Editing a minibinder against a B30.2/SPRY domain-containing protein

The surface our binder covers is built from short helices and neighbouring strands, with exposed hydrophobic side chains and a cluster of positive charges. It belongs to a B30.2/SPRY domain-containing protein from Otomorpha. Every structure and binding outcome here is computed, and nothing has been measured.

Here is the target: MQHRTYWSFRGTSLYWHRYEAVHRLSSIPPNSSLRLNLCVSLWSDFCSFTLDPNTVEKYILLSEEGRVATYKRRSQKYPEHPERFEGHPQVLCRERVSGFCYWEVKWSGRIVNVAISYKEVPRKGRTDECGFGRNQQSWKLCCSQQGFSFWHDNSRTDIPIPPGSSSIVGVFVNHRAGRLAFYSVSGDTVTLLHRVKTTFSQPLYPGFWVGDRSSVKICVE

And here is the starting binder, with three helices and 85 residues: FSERHFALMREFGQGFMNAYGAEEDEAERRQAGGRELTKAEKRALFERLLEERLAAYAARHGFSQEEQDAIRVVARIQLDIFVVQ

We compare each mutant with the parent sequence, the best design up to that point.

The predicted binding outcome for p.Gln78Asp, relative to the parent sequence, is a loss. Gln78, in the binder's third helix, rests against target Trp43 and Phe100, which aspartate only grazes. A negative charge is probably costly in such hydrophobic surroundings.

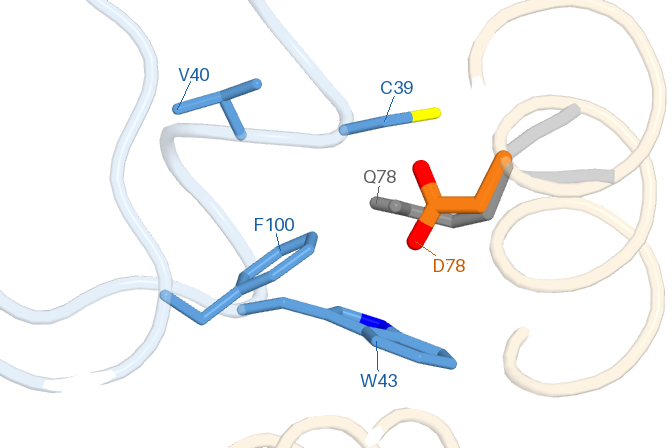
p.Gln78Asp near target Cys39, Trp43 and Phe100, with the old side chain gray, the new one orange and target residues blue. Dashes in these pictures mark polar contacts in a single prediction; some don't hold up in repeat predictions, and the text doesn't count them.

In the model, p.Ile81Phe/p.Phe82Leu seems to enhance affinity, and we keep both edits. Near the end of the third helix, Phe81 trades side-chain contact with target Tyr183 for Ser32 and Val190, while retaining its backbone hydrogen bond to Tyr183. Leu82 holds target Leu36 and Phe172 but gives up Val40, Tyr102 and Tyr183. The new ring may outweigh that loss, though neither edit is tested alone.

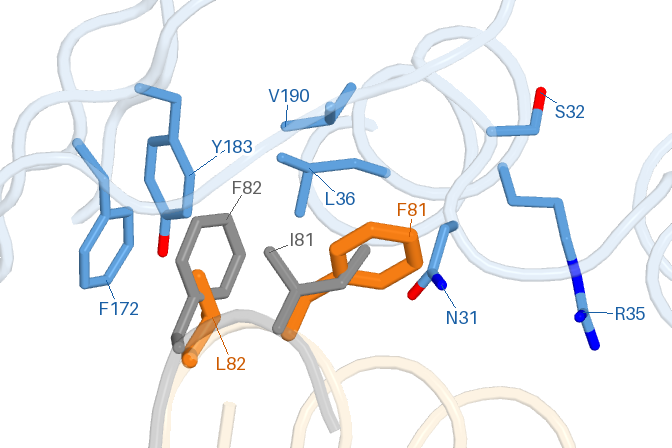
p.Ile81Phe/p.Phe82Leu among target Asn31, Ser32, Leu36, Phe172, Tyr183 and Val190.

Applied to this binder, p.Gln78Ala is predicted to be beneficial for binding, and it carries forward. Alanine gives up glutamine's hydrogen bond to the backbone of target Cys39 and only brushes Cys39 and Trp43. Aspartate also shed contacts here, so the difference is plausibly chemical: alanine favors a helix and brings no charge.

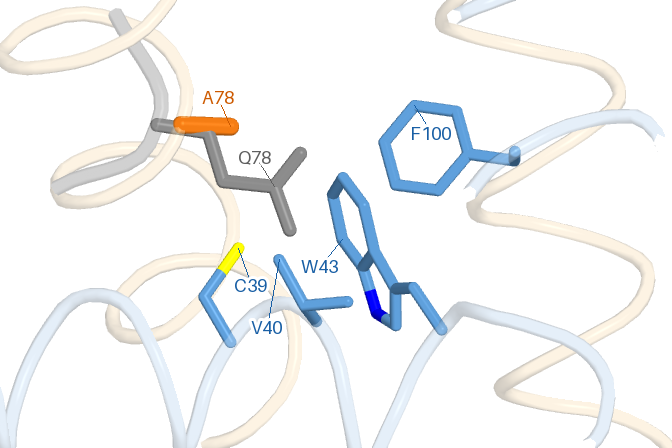
p.Gln78Ala near target Cys39, Trp43 and Phe100.

For p.Arg10Asn/p.Gly13Met, the computed outcome against the parent sequence is a loss. In the first helix, Asn10 hydrogen-bonds to the backbone of target Leu42 but lacks arginine's salt bridge to Asp45 and contact with Ser44. Met13 adds contact with target Trp43, while binder Val74 loses target Val22 and Cys39. Either edit could be responsible.

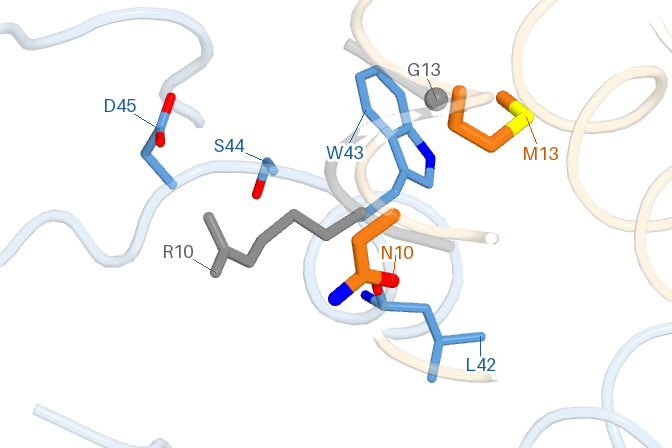
p.Arg10Asn/p.Gly13Met beside target Leu42, Trp43, Ser44 and Asp45.

p.Phe1Tyr/p.Glu11Gln/p.Leu82Phe seems to raise predicted affinity, and all three edits join the parent sequence. The binder's first residue loses target Tyr19, and position 11 has no lasting contact before or after. The restored Phe82 reaches target Phe100 and Tyr183 as well as Leu36 and Phe172, and binder Asp80 gains a salt bridge to target Arg35. Fuller aromatic packing is a likely explanation, although it is not isolated.

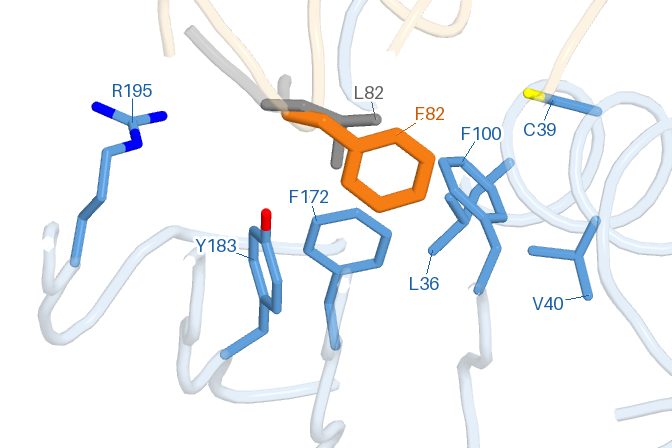
p.Leu82Phe among target Leu36, Phe100, Phe172 and Tyr183.

p.Glu66Arg is predicted to be neutral for binding, so the parent sequence stays. Glu66, in the third helix, has no stable partner on the target. Arginine forms a salt bridge with target Glu20 and leans on His23, but an exposed ion pair may barely repay the cost of displacing water.

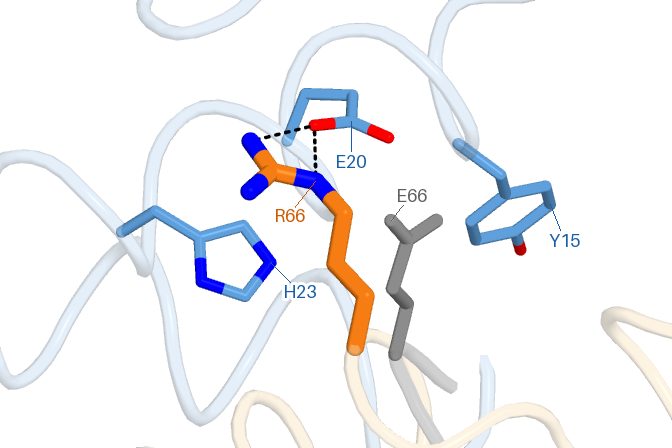
p.Glu66Arg near target Glu20 and His23.

With the parent sequence as our comparison, p.Tyr1Phe/p.Met17Leu/p.Lys42Gln gives a loss in predicted binding. Phe1 finds target Trp16, and Leu17, in the first helix, keeps methionine's contacts with target Trp43 and Phe100. Gln42, in the second helix, removes a positive charge near target Arg195 and Lys197. These contacts sound harmless and do not explain the result.

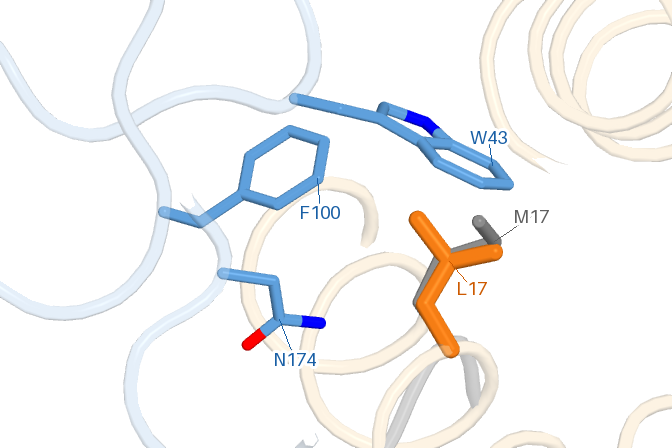
p.Met17Leu beside target Trp43, Phe100 and Asn174.

p.Gln68Asn/p.Asp69Glu/p.Gln85Arg seems to diminish modelled affinity. Binder positions 68 and 69 make no lasting target contact in either form. At the binder's tail, arginine gains hydrogen bonds to target Asn31 and Arg195, but loses glutamine's contact with Thr191 and hydrogen bond to the Leu192 backbone. That exchange may be a poor one, though the other edits could contribute.

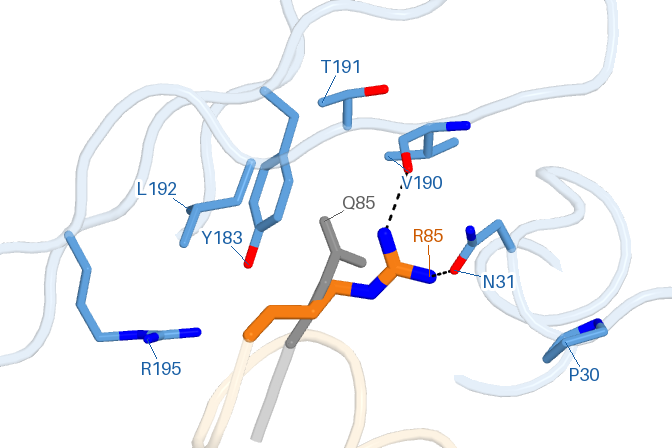
p.Gln85Arg near target Asn31, Thr191, Leu192 and Arg195.

Applied to this binder, p.Asp25Tyr is predicted to be strongly detrimental to binding. Asp25, in the first helix, forms a salt bridge with target Arg179, which tyrosine scarcely reaches. Binder Gly21 also loses its hydrogen bond to that arginine, and binder Glu24 its salt bridges to target Arg179 and Lys197. The aspartate appears to anchor a whole network.

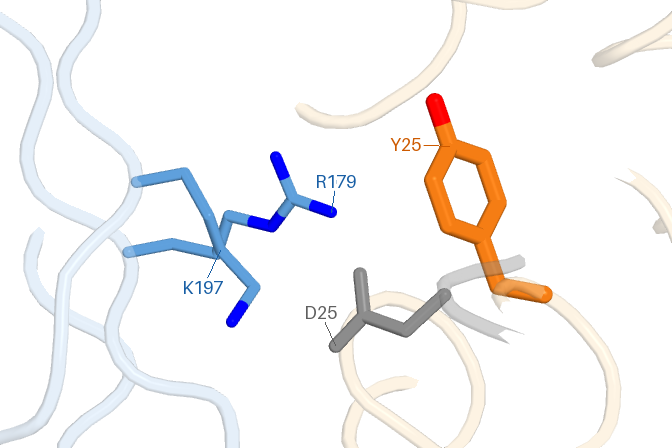
p.Asp25Tyr near target Arg179 and Lys197.

The computed binding outcome for p.Arg10Val is a loss against the parent sequence. The binder's arginine lies along target Trp43, whereas valine merely skims Leu42. The parent already lacks the salt bridge to target Asp45, so arginine's reach may be what matters, consistent with the earlier asparagine mutant.

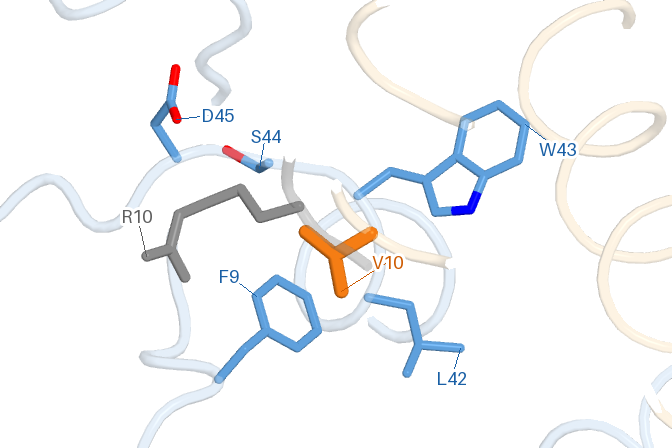
p.Arg10Val near target Leu42, Trp43 and Asp45.

In the prediction, p.Ser2Trp/p.Glu67Thr/p.Val83Lys seems to diminish affinity sharply. Binder Ser2 and Glu67 have no regular target partner, and Val83 lightly touches target Arg195. Lysine might be repelled there, but the mutant cannot be placed reliably on the target, so we have no new contacts to explain the drop.

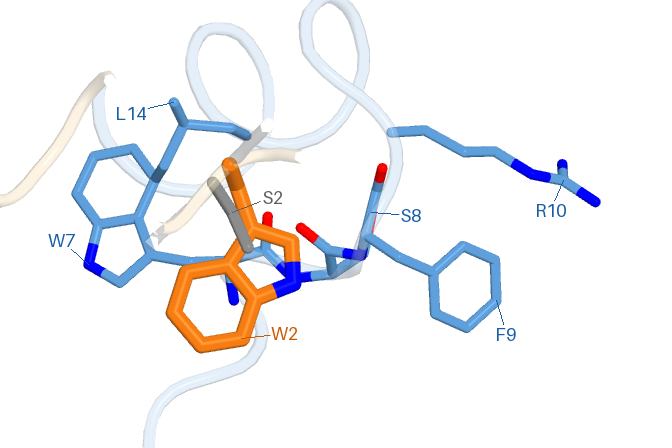
p.Ser2Trp, with the mutant laid onto the earlier design's pose, near target Trp7, Phe9 and Leu14.

p.Gln14Glu/p.Phe81Ile is predicted to be detrimental to binding. In the first helix, glutamate loses glutamine's hydrogen bonds to target Asp45 and the Trp43 backbone, as we might expect from an acid that cannot donate them. Ile81 gives up target Arg35 and Val190 while regaining side-chain contact with Tyr183, and binder Asp80 loses its salt bridge. Both edits could hurt.

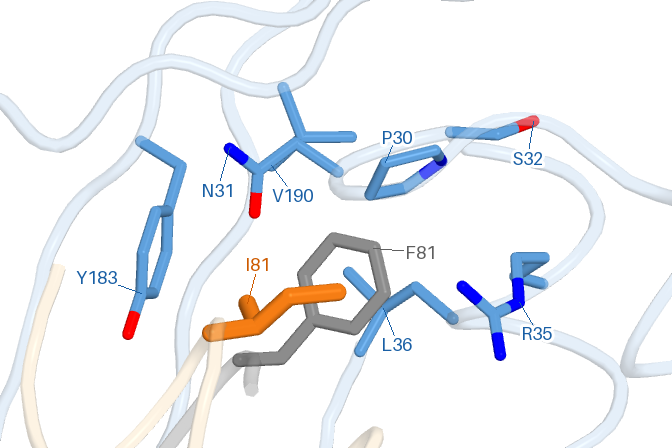
p.Phe81Ile among target Asn31, Arg35, Leu36, Tyr183 and Val190.

Compared with the parent sequence, the outcome for p.Tyr1Trp/p.Met17Gln is a large loss in predicted binding. The previously free first residue now brushes target Tyr15. Gln17 keeps target Phe100 but loses Trp43, and binder Gln14 loses its hydrogen bonds. A polar amide probably suits this aromatic patch poorly, though the tryptophan may share the blame.

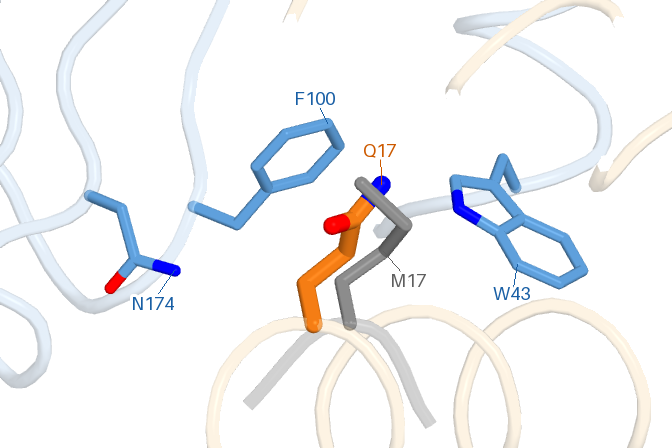
p.Met17Gln beside target Trp43, Phe100 and Asn174.

p.Lys42Ala/p.Asp69Glu/p.Ile71Phe seems to leave computed affinity intact, and the parent sequence stays. Ala42 removes the binder's positive charge near target Arg195 and Lys197, position 69 remains out of contact, and Phe71 only grazes target Trp43, as isoleucine does. Relieving that apparent repulsion brings no net benefit in this combination.

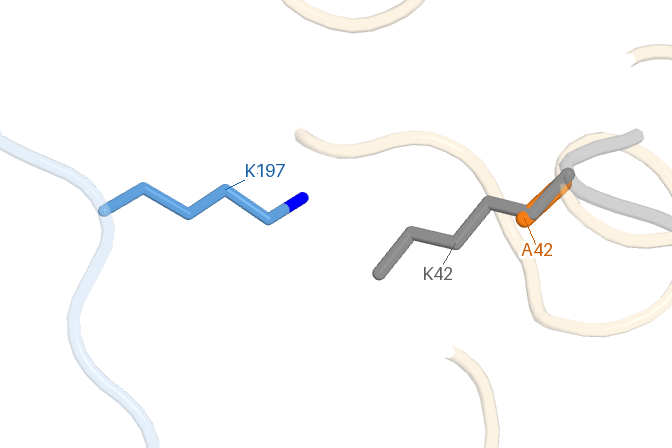
p.Lys42Ala near target Lys197.

Applied to this binder, p.Asp25Glu is predicted to be highly detrimental to binding. The charge is unchanged, yet the longer side chain loses target Arg179 and only skims Arg176. The pose shifts: binder Glu28 and Glu36 take over Arg179, and binder Asn18 loses target Asn174 and Arg176. Taken with tyrosine, this suggests that both charge and length matter here.

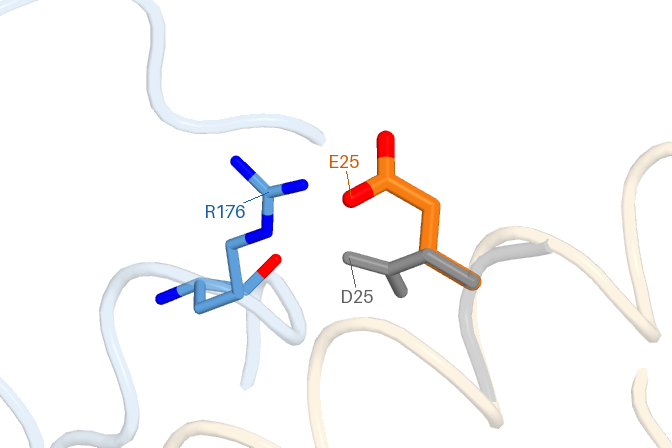
p.Asp25Glu near target Arg176, with the old binder laid onto the new pose.

For p.Glu36Asp/p.Glu67Val/p.Ala75Gly, the predicted binding outcome is a loss relative to the parent sequence. In a binder loop, the shorter Asp36 loses glutamate's salt bridge to target Lys197. Position 67 stays out of contact, while Gly75 gives up most of alanine's contact with target Trp43 and may loosen the third helix. We cannot separate these effects.

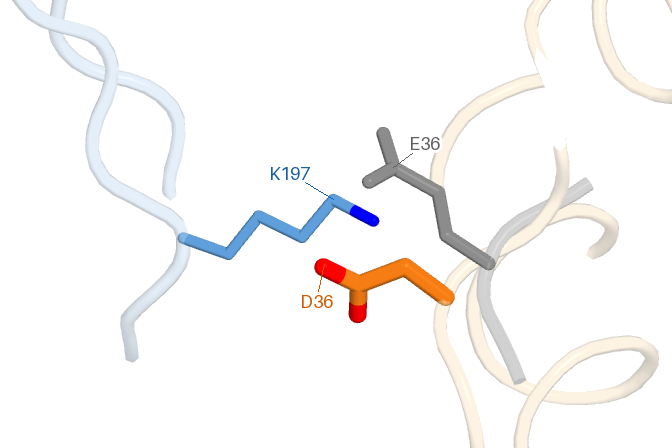
p.Glu36Asp near target Lys197.

The best design overall carries p.Phe1Tyr/p.Glu11Gln/p.Gln78Ala/p.Ile81Phe. It has a confidently modelled interface and is predicted to bind far better than the starting binder.

Here is its sequence: YSERHFALMRQFGQGFMNAYGAEEDEAERRQAGGRELTKAEKRALFERLLEERLAAYAARHGFSQEEQDAIRVVARIALDFFVVQ

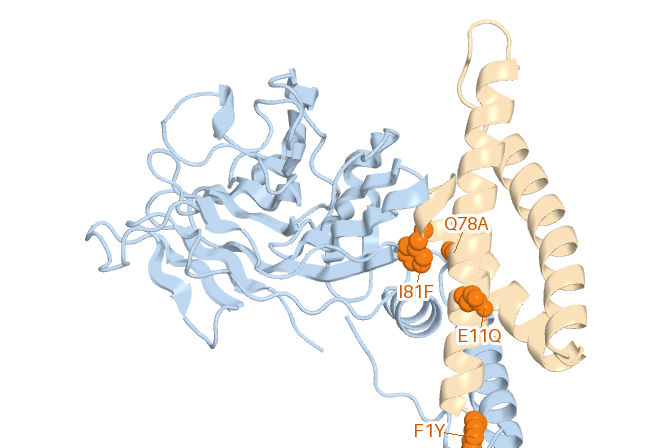
The final complex, with the target pale blue, the binder pale orange and side chains that differ from the start as orange spheres.

So what does this target want? Around target Trp43 and Phe100, the predictions favor a small, uncharged binder Ala78 and a long Arg10. Mutants that change several residues also support keeping hydrophobic Met17 and Ala75 and hydrogen-bonding Gln14. Around target Leu36, Phe172 and Tyr183, they favor aromatic rings at binder positions 81 and 82, with Gln85 on the neighbouring strand.

At target Arg179 and Lys197, they favor acids of suitable length, above all binder Asp25, accompanied by Glu24, Glu28 and Glu36. They argue against aspartate at binder position 78, shortening Arg10, and replacing Asp25, even with glutamate.